# Fitting a nanobody to a helical surface of a bacterial nucleotidyltransferase

How can a binder cover greasy side chains when charged ones sit right beside them? This site on a bacterial nucleotidyltransferase family protein poses that problem: its helices present Leu12, Ile13 and Pro20 among Glu9, Asp11, His15, Arg16 and Glu21. All structures and binding effects here come from modeling, and none has been tested experimentally.

Target sequence: MTNEQLKTEADLIIHRAGLPELFGAYARWFIGGSYSYDLMCWRDLDVYVLDPEHDLKHCFDVSYEVTKRLAAKKARFTNNLGGKPNGLYWGIKLGDERQGAWKLDLWFLDTAAYEQHEQYSAEMRRRLRPETRSVILEIKEAYWRRREYRDTITGDLIYRAVLDQGVCSVADFELVAHD

Starting nanobody (VHH): QVQLVESGGGLVQPGGSLRLSCAASGSDISKNINGWYRQAPGKQRELVAHISSSGYPYYADSVKGRFTISRDNAKNTVYLQMNSLKPEDTAVYYCNELKKDVPVFTIEQLLAAVSWGQGTQVTVSS

Numbering runs sequentially along each chain, without an antibody numbering scheme. Mutations are always in the binder, and each mutant is compared with the baseline, the best design so far.

## CDR2 and CDR3 along the helices

Does Y56N+P57T make a better or a worse binder? A much worse one is predicted. Tyr56 in CDR2 lies against the target's Pro20 and Glu21, whereas the smaller Asn56 reaches only Glu21. Position 57 makes no lasting contact either way. Losing the ring over Pro20 may be costly, though removing the binder's proline could also loosen the loop.

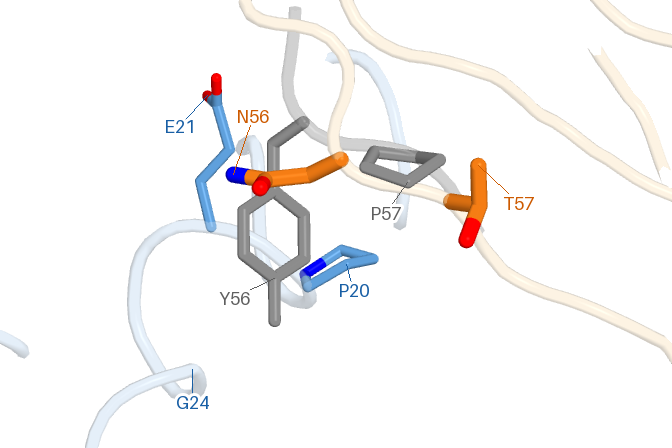
Y56N+P57T near target Pro20, Glu21 and Gly24, with old side chains gray, new ones orange and target residues blue. Here and below, any dashes link polar atoms that lie close in one sampled model; some don't hold up in repeat predictions, and the text doesn't count them.

Would L98M be a stronger or a weaker candidate? Neither; it seems equivalent in the model. Methionine at this CDR3 position meets the target's Leu12 and Arg16 just as leucine does, a similarly sized hydrophobe doing the same job. The baseline stays.

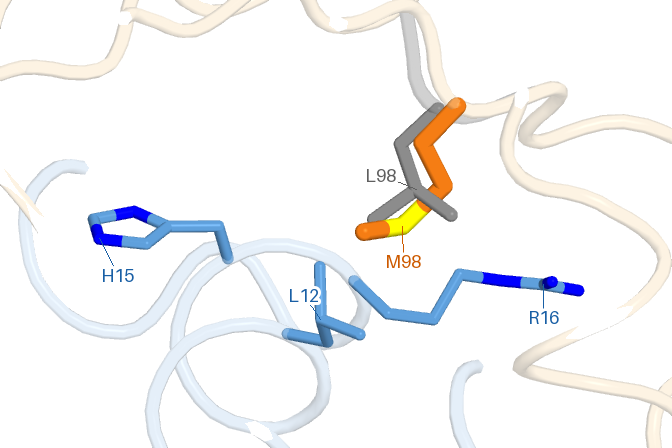
L98M beside target Leu12, His15 and Arg16.

With S54M+V102A, does the binder hold on any differently? Yes, its predicted hold is far weaker. In CDR2, Ser54 hydrogen-bonds to the target's Glu21; Met54 can only rest against it, and the binder's Ser52 loses its own bond there. Ala102 in CDR3 keeps the backbone hydrogen bond to target Arg16, so suspicion falls mainly on position 54.

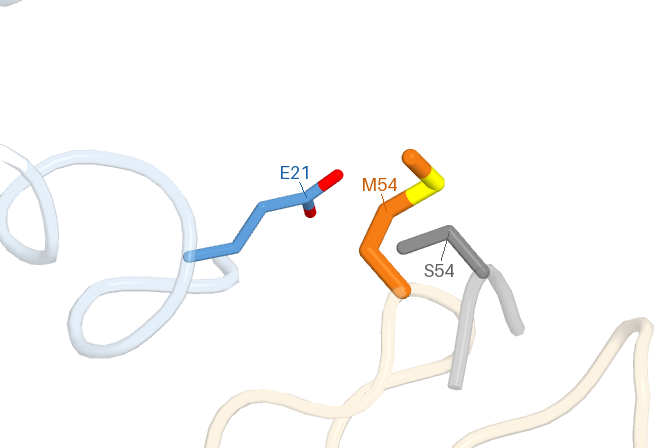
S54M beside target Glu21.

Is H50R+S52K+P103W+V104Y an upgrade? No, a large computed downgrade. The mutant cannot be placed reliably on the target. In the baseline, CDR2's His50 and Ser52 hydrogen-bond to target His15 and Glu21 respectively, while CDR3's Val104 rests on Arg16 and Pro103 grazes it. Every replacement is bulkier, so crowding is plausible, but no single mutation can be blamed.

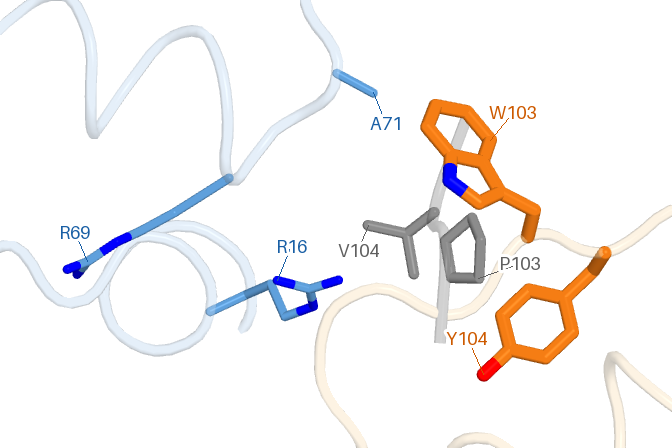
P103W and V104Y, laid onto the baseline's pose, near target Arg16, Arg69 and Ala71.

Is binding lost with L98M+V102S? No, it is predicted to improve. Met98 now reaches the target's His15 as well as Leu12 and Arg16, and Ser102 preserves the backbone bond to Arg16. Since L98M alone is neutral, the gain seems to need Ser102, by itself or with Met98; a small polar residue may help the loop settle. Both mutations enter the baseline.

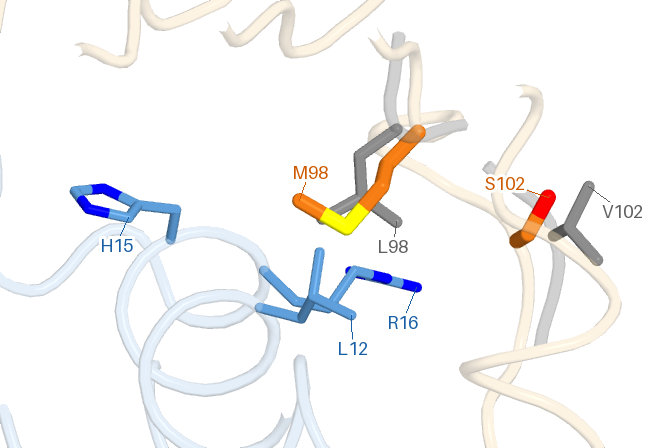
L98M+V102S near target Leu12, His15 and Arg16.

## The surfaces facing Glu21 and Arg16

Suppose Y56D were present. Would the binder be poorer? Yes, poorer in the prediction. Instead of a ring covering the target's Pro20 and Glu21, a negative charge now sits near Glu21, probably repelling it. The binder's Ser52 loses its bond to that glutamate, although framework Leu47 gains contact with target His15.

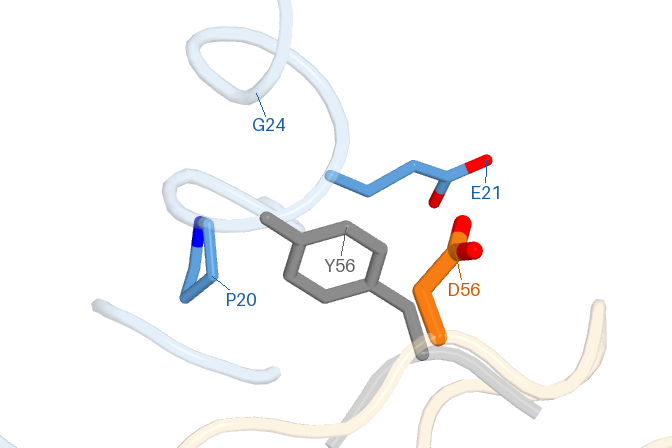
Y56D near target Pro20, Glu21 and Gly24.

Does D101N leave a better or a worse binder? A worse one, by the model's estimate. Both aspartate and asparagine at this CDR3 position only brush the target's Arg16. At target His15, the binder's His50 gains a hydrogen bond while Met98 loses contact. Removing a negative charge near arginine may matter, but the contacts offer no clear explanation.

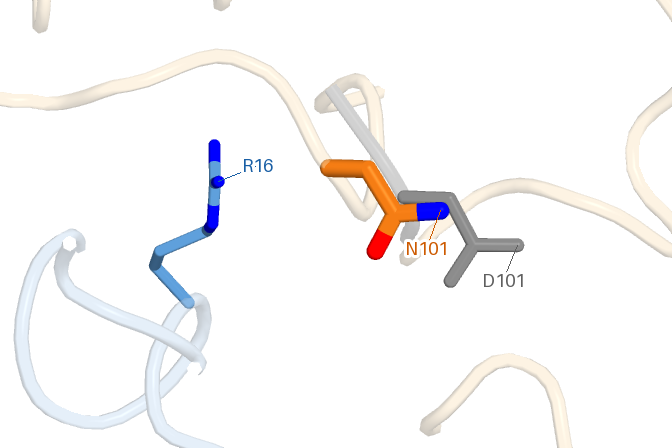
D101N near target Arg16.

Would Y56F+K99E+K100R+L110W be a stronger or a weaker candidate? Weaker, the modeling suggests. Phe56 keeps tyrosine's contacts, and position 99 still only skims the target's Arg16. Further along CDR3, Trp110 extends leucine's contact with target Ile13 to Leu12 and Arg16, and framework Tyr37 gains contact with Leu12. However, Arg100 gives up Lys100's backbone bond to Arg16 and sits near the target's like-charged Arg69. That could outweigh the added packing, though the effects cannot be separated.

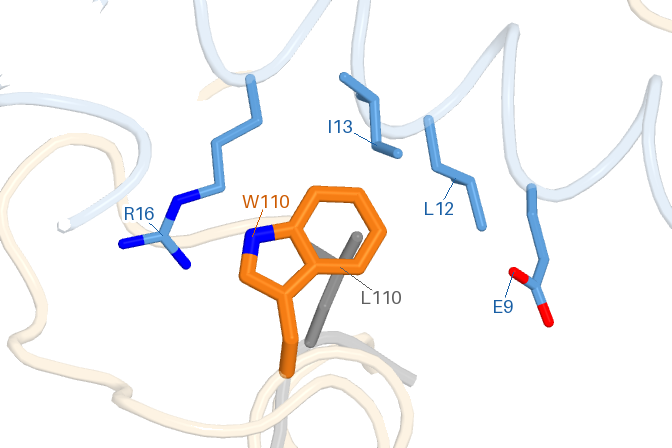
L110W beside target Glu9, Leu12, Ile13 and Arg16.

## CDR2 around Pro20 and Glu21

If we swap in Y56E, does the grip change? Yes, it is expected to weaken. Glu56 keeps neither of tyrosine's contacts with target Pro20 and Glu21, and the binder's Ser52 again loses its hydrogen bond. A longer acid seems no answer to a patch that offers a proline ring and another acid.

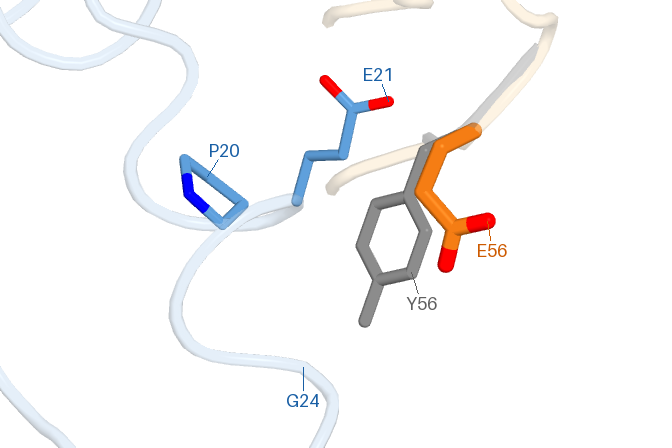
Y56E near target Pro20, Glu21 and Gly24.

Is S52V+Y56S an upgrade? No, the model makes it a steep downgrade. Val52 touches the target's Glu21 but has no hydroxyl to bond with it. Ser56 still meets Pro20 and Glu21, with much less surface than tyrosine. Other contacts shift: the binder's Asn34 gains a backbone bond to target His15, Tyr58 leaves that histidine, and Lys100 approaches the target's positive Arg69. Either mutation could drive the decline.

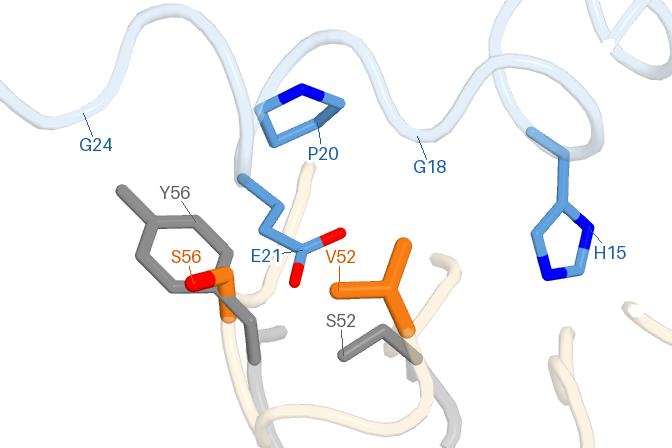
S52V+Y56S near target His15, Pro20 and Glu21.

Is binding lost with S54Y? Yes, predicted binding falls sharply. Tyr54 leans on the target's Glu21 without reproducing serine's hydrogen bond. The binder's Ser52 loses its bond too, and Tyr37 parts from target Asp11. Together with the Met54 mutant, this suggests that a hydroxyl helps here when it sits on a short side chain.

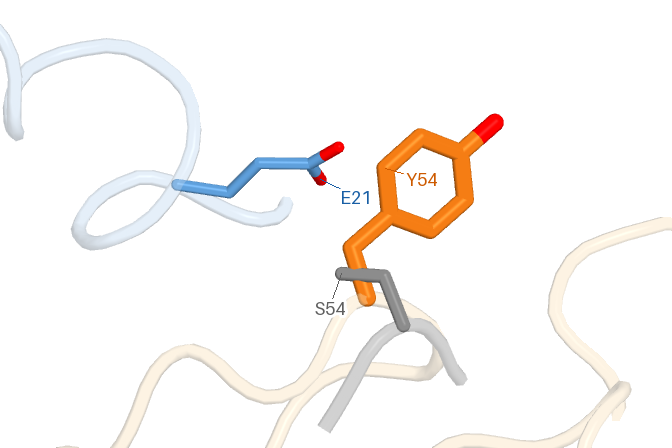
S54Y beside target Glu21.

Suppose the binder carried Y58F+M98L. Would it be poorer? Yes, far poorer as computed. In CDR2, Phe58 retains tyrosine's contacts with target Pro20 and Trp29 but loses His15. Leu98 keeps only Arg16, dropping Leu12 and His15. The binder's His50 gains a bond to His15, while Ser52 loses its bond to Glu21. Thinner coverage around His15 may contribute, and either mutation could be responsible.

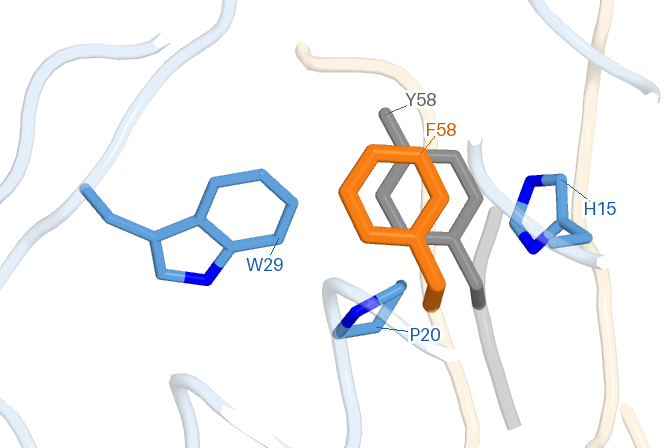
Y58F near target His15, Pro20 and Trp29.

## The surfaces around Ile13 and His15

Does Y56F+S102I+I107V+L110D yield a better or a worse binder? The prediction is much worse, with no dependable bound arrangement. In the baseline, Tyr56 covers target Pro20 and Glu21, Ser102 bonds through its backbone to Arg16, and CDR3's Ile107 and Leu110 meet Glu9 and Ile13 respectively. Putting aspartate against hydrophobic Ile13 is a likely liability, though it is not tested alone.

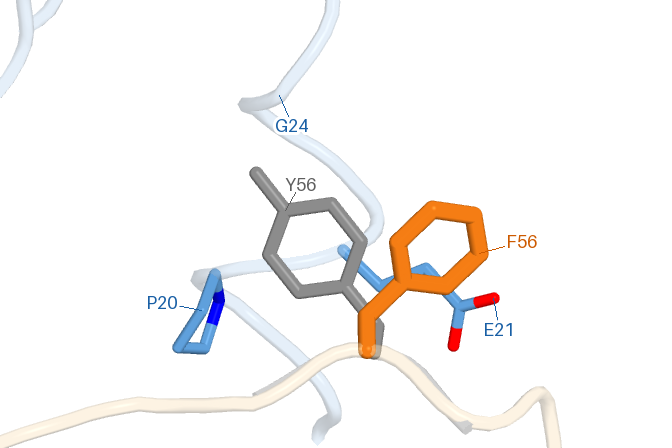
Y56F, laid onto the baseline's pose, near target Pro20, Glu21 and Gly24.

Would L110F be a stronger or a weaker candidate? Stronger, it seems from the model. Where leucine meets only the target's Ile13, phenylalanine spans Leu12, Ile13 and Arg16. The binder's Tyr37, Leu47 and Leu111 gain contacts with target Leu12, His15 and Glu9 respectively, while Phe105 leaves Ala71. A broad ring probably fills this nonpolar patch better. Trp110 reaches the same residues, so its mutant may suffer from the accompanying mutations or from tryptophan's greater bulk. L110F joins the baseline.

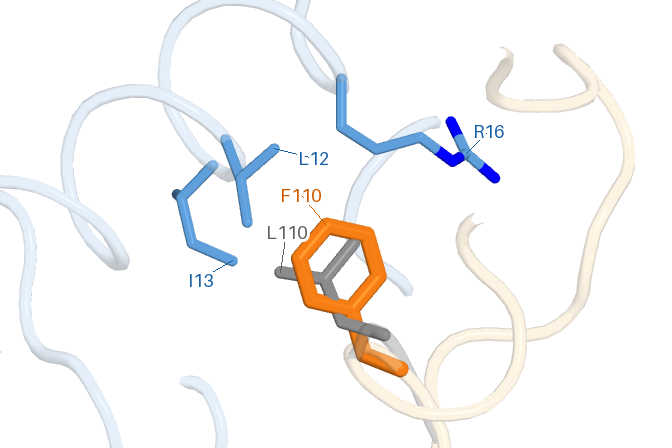
L110F beside target Leu12, Ile13 and Arg16.

With D28T+H50Q+Y58D+K100E, does the binder hold on differently? Yes, it is predicted to hold better. Asp58 gives up tyrosine's contact with target Trp29, keeps Pro20, and hydrogen-bonds to His15, which tyrosine only lies against. Gln50 maintains contact with His15, and position 28 in CDR1 has no stable partner before or after. Glu100 retains the backbone bond to Arg16, and its charge may suit the target's Arg16 and Arg69 better than lysine's. No mutation can take sole credit, and all are carried forward.

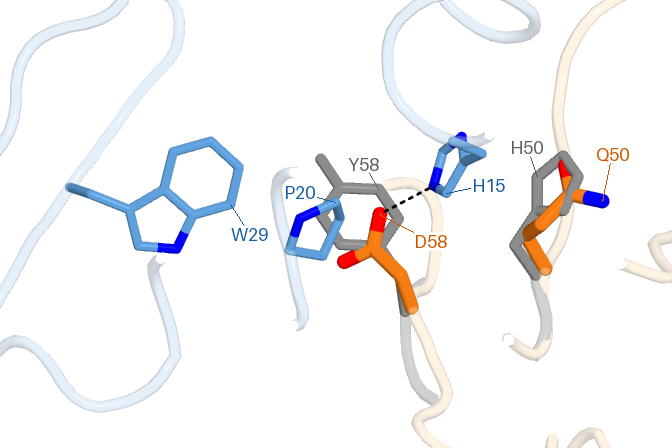
H50Q and Y58D near target His15, Pro20 and Trp29.

Is F105L an upgrade? No, more of a predicted sidegrade. Phe105 in CDR3 now only grazes the target's Leu94, and Leu105 finds no regular partner, so there seems little to lose. The binder's Tyr56 gains a hydrogen bond to the backbone of target Pro20, without an evident benefit. The baseline stays.

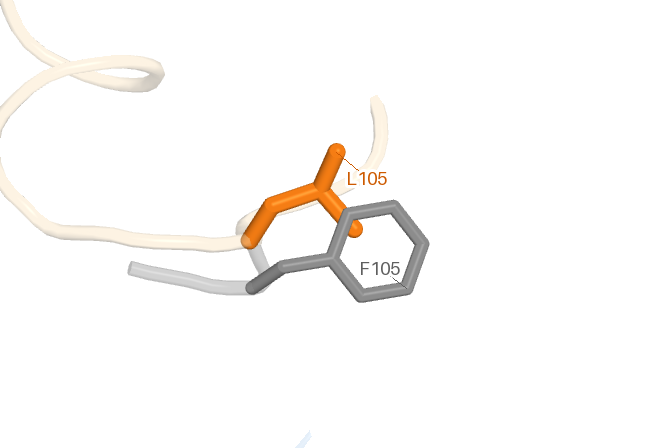
F105L, with no target residue near enough to be drawn.

## The whole interface

The best design carries D28T+H50Q+Y58D+L98M+K100E+V102S+L110F. It is predicted to bind far better than the starting nanobody, and its interface is modeled with confidence.

Final sequence: QVQLVESGGGLVQPGGSLRLSCAASGSTISKNINGWYRQAPGKQRELVAQISSSGYPDYADSVKGRFTISRDNAKNTVYLQMNSLKPEDTAVYYCNEMKEDSPVFTIEQFLAAVSWGQGTQVTVSS

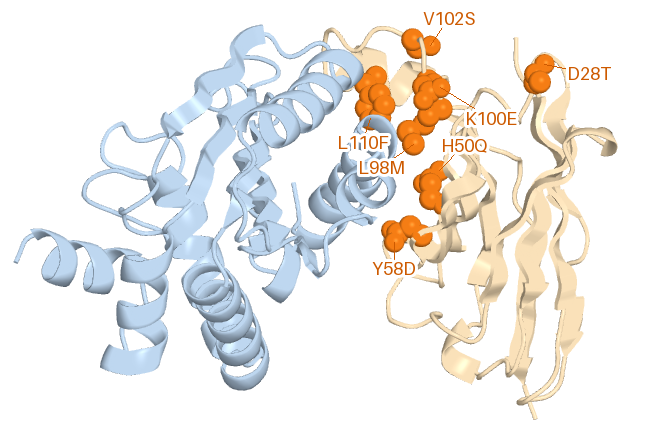
The final complex, with the target pale blue, the binder pale orange and side chains that differ from the start as orange spheres.

The predictions favor short hydroxyl side chains at binder positions 52 and 54 to bond with the target's Glu21, and tyrosine at 56 to cover Pro20. Target His15 is well served by the binder's Gln50 and Asp58, though these are tested only within a group.

In CDR3, the models favor hydrophobic cover for the target's Leu12 and Ile13, with Phe110 supported by Met98 and by framework Tyr37 and Trp116. Backbone bonds from binder positions 99, 100 and 102 engage target Arg16, with serine at 102 and acids at 100 and 101 in the best design. Position 105 appears tolerant, at least of leucine.

The predictions argue against bulk at binder position 54, acids at 56 and removing the hydroxyl at 52. Less certainly, they disfavor positive charge at 100 near the target's Arg69, and a charged side chain at 110.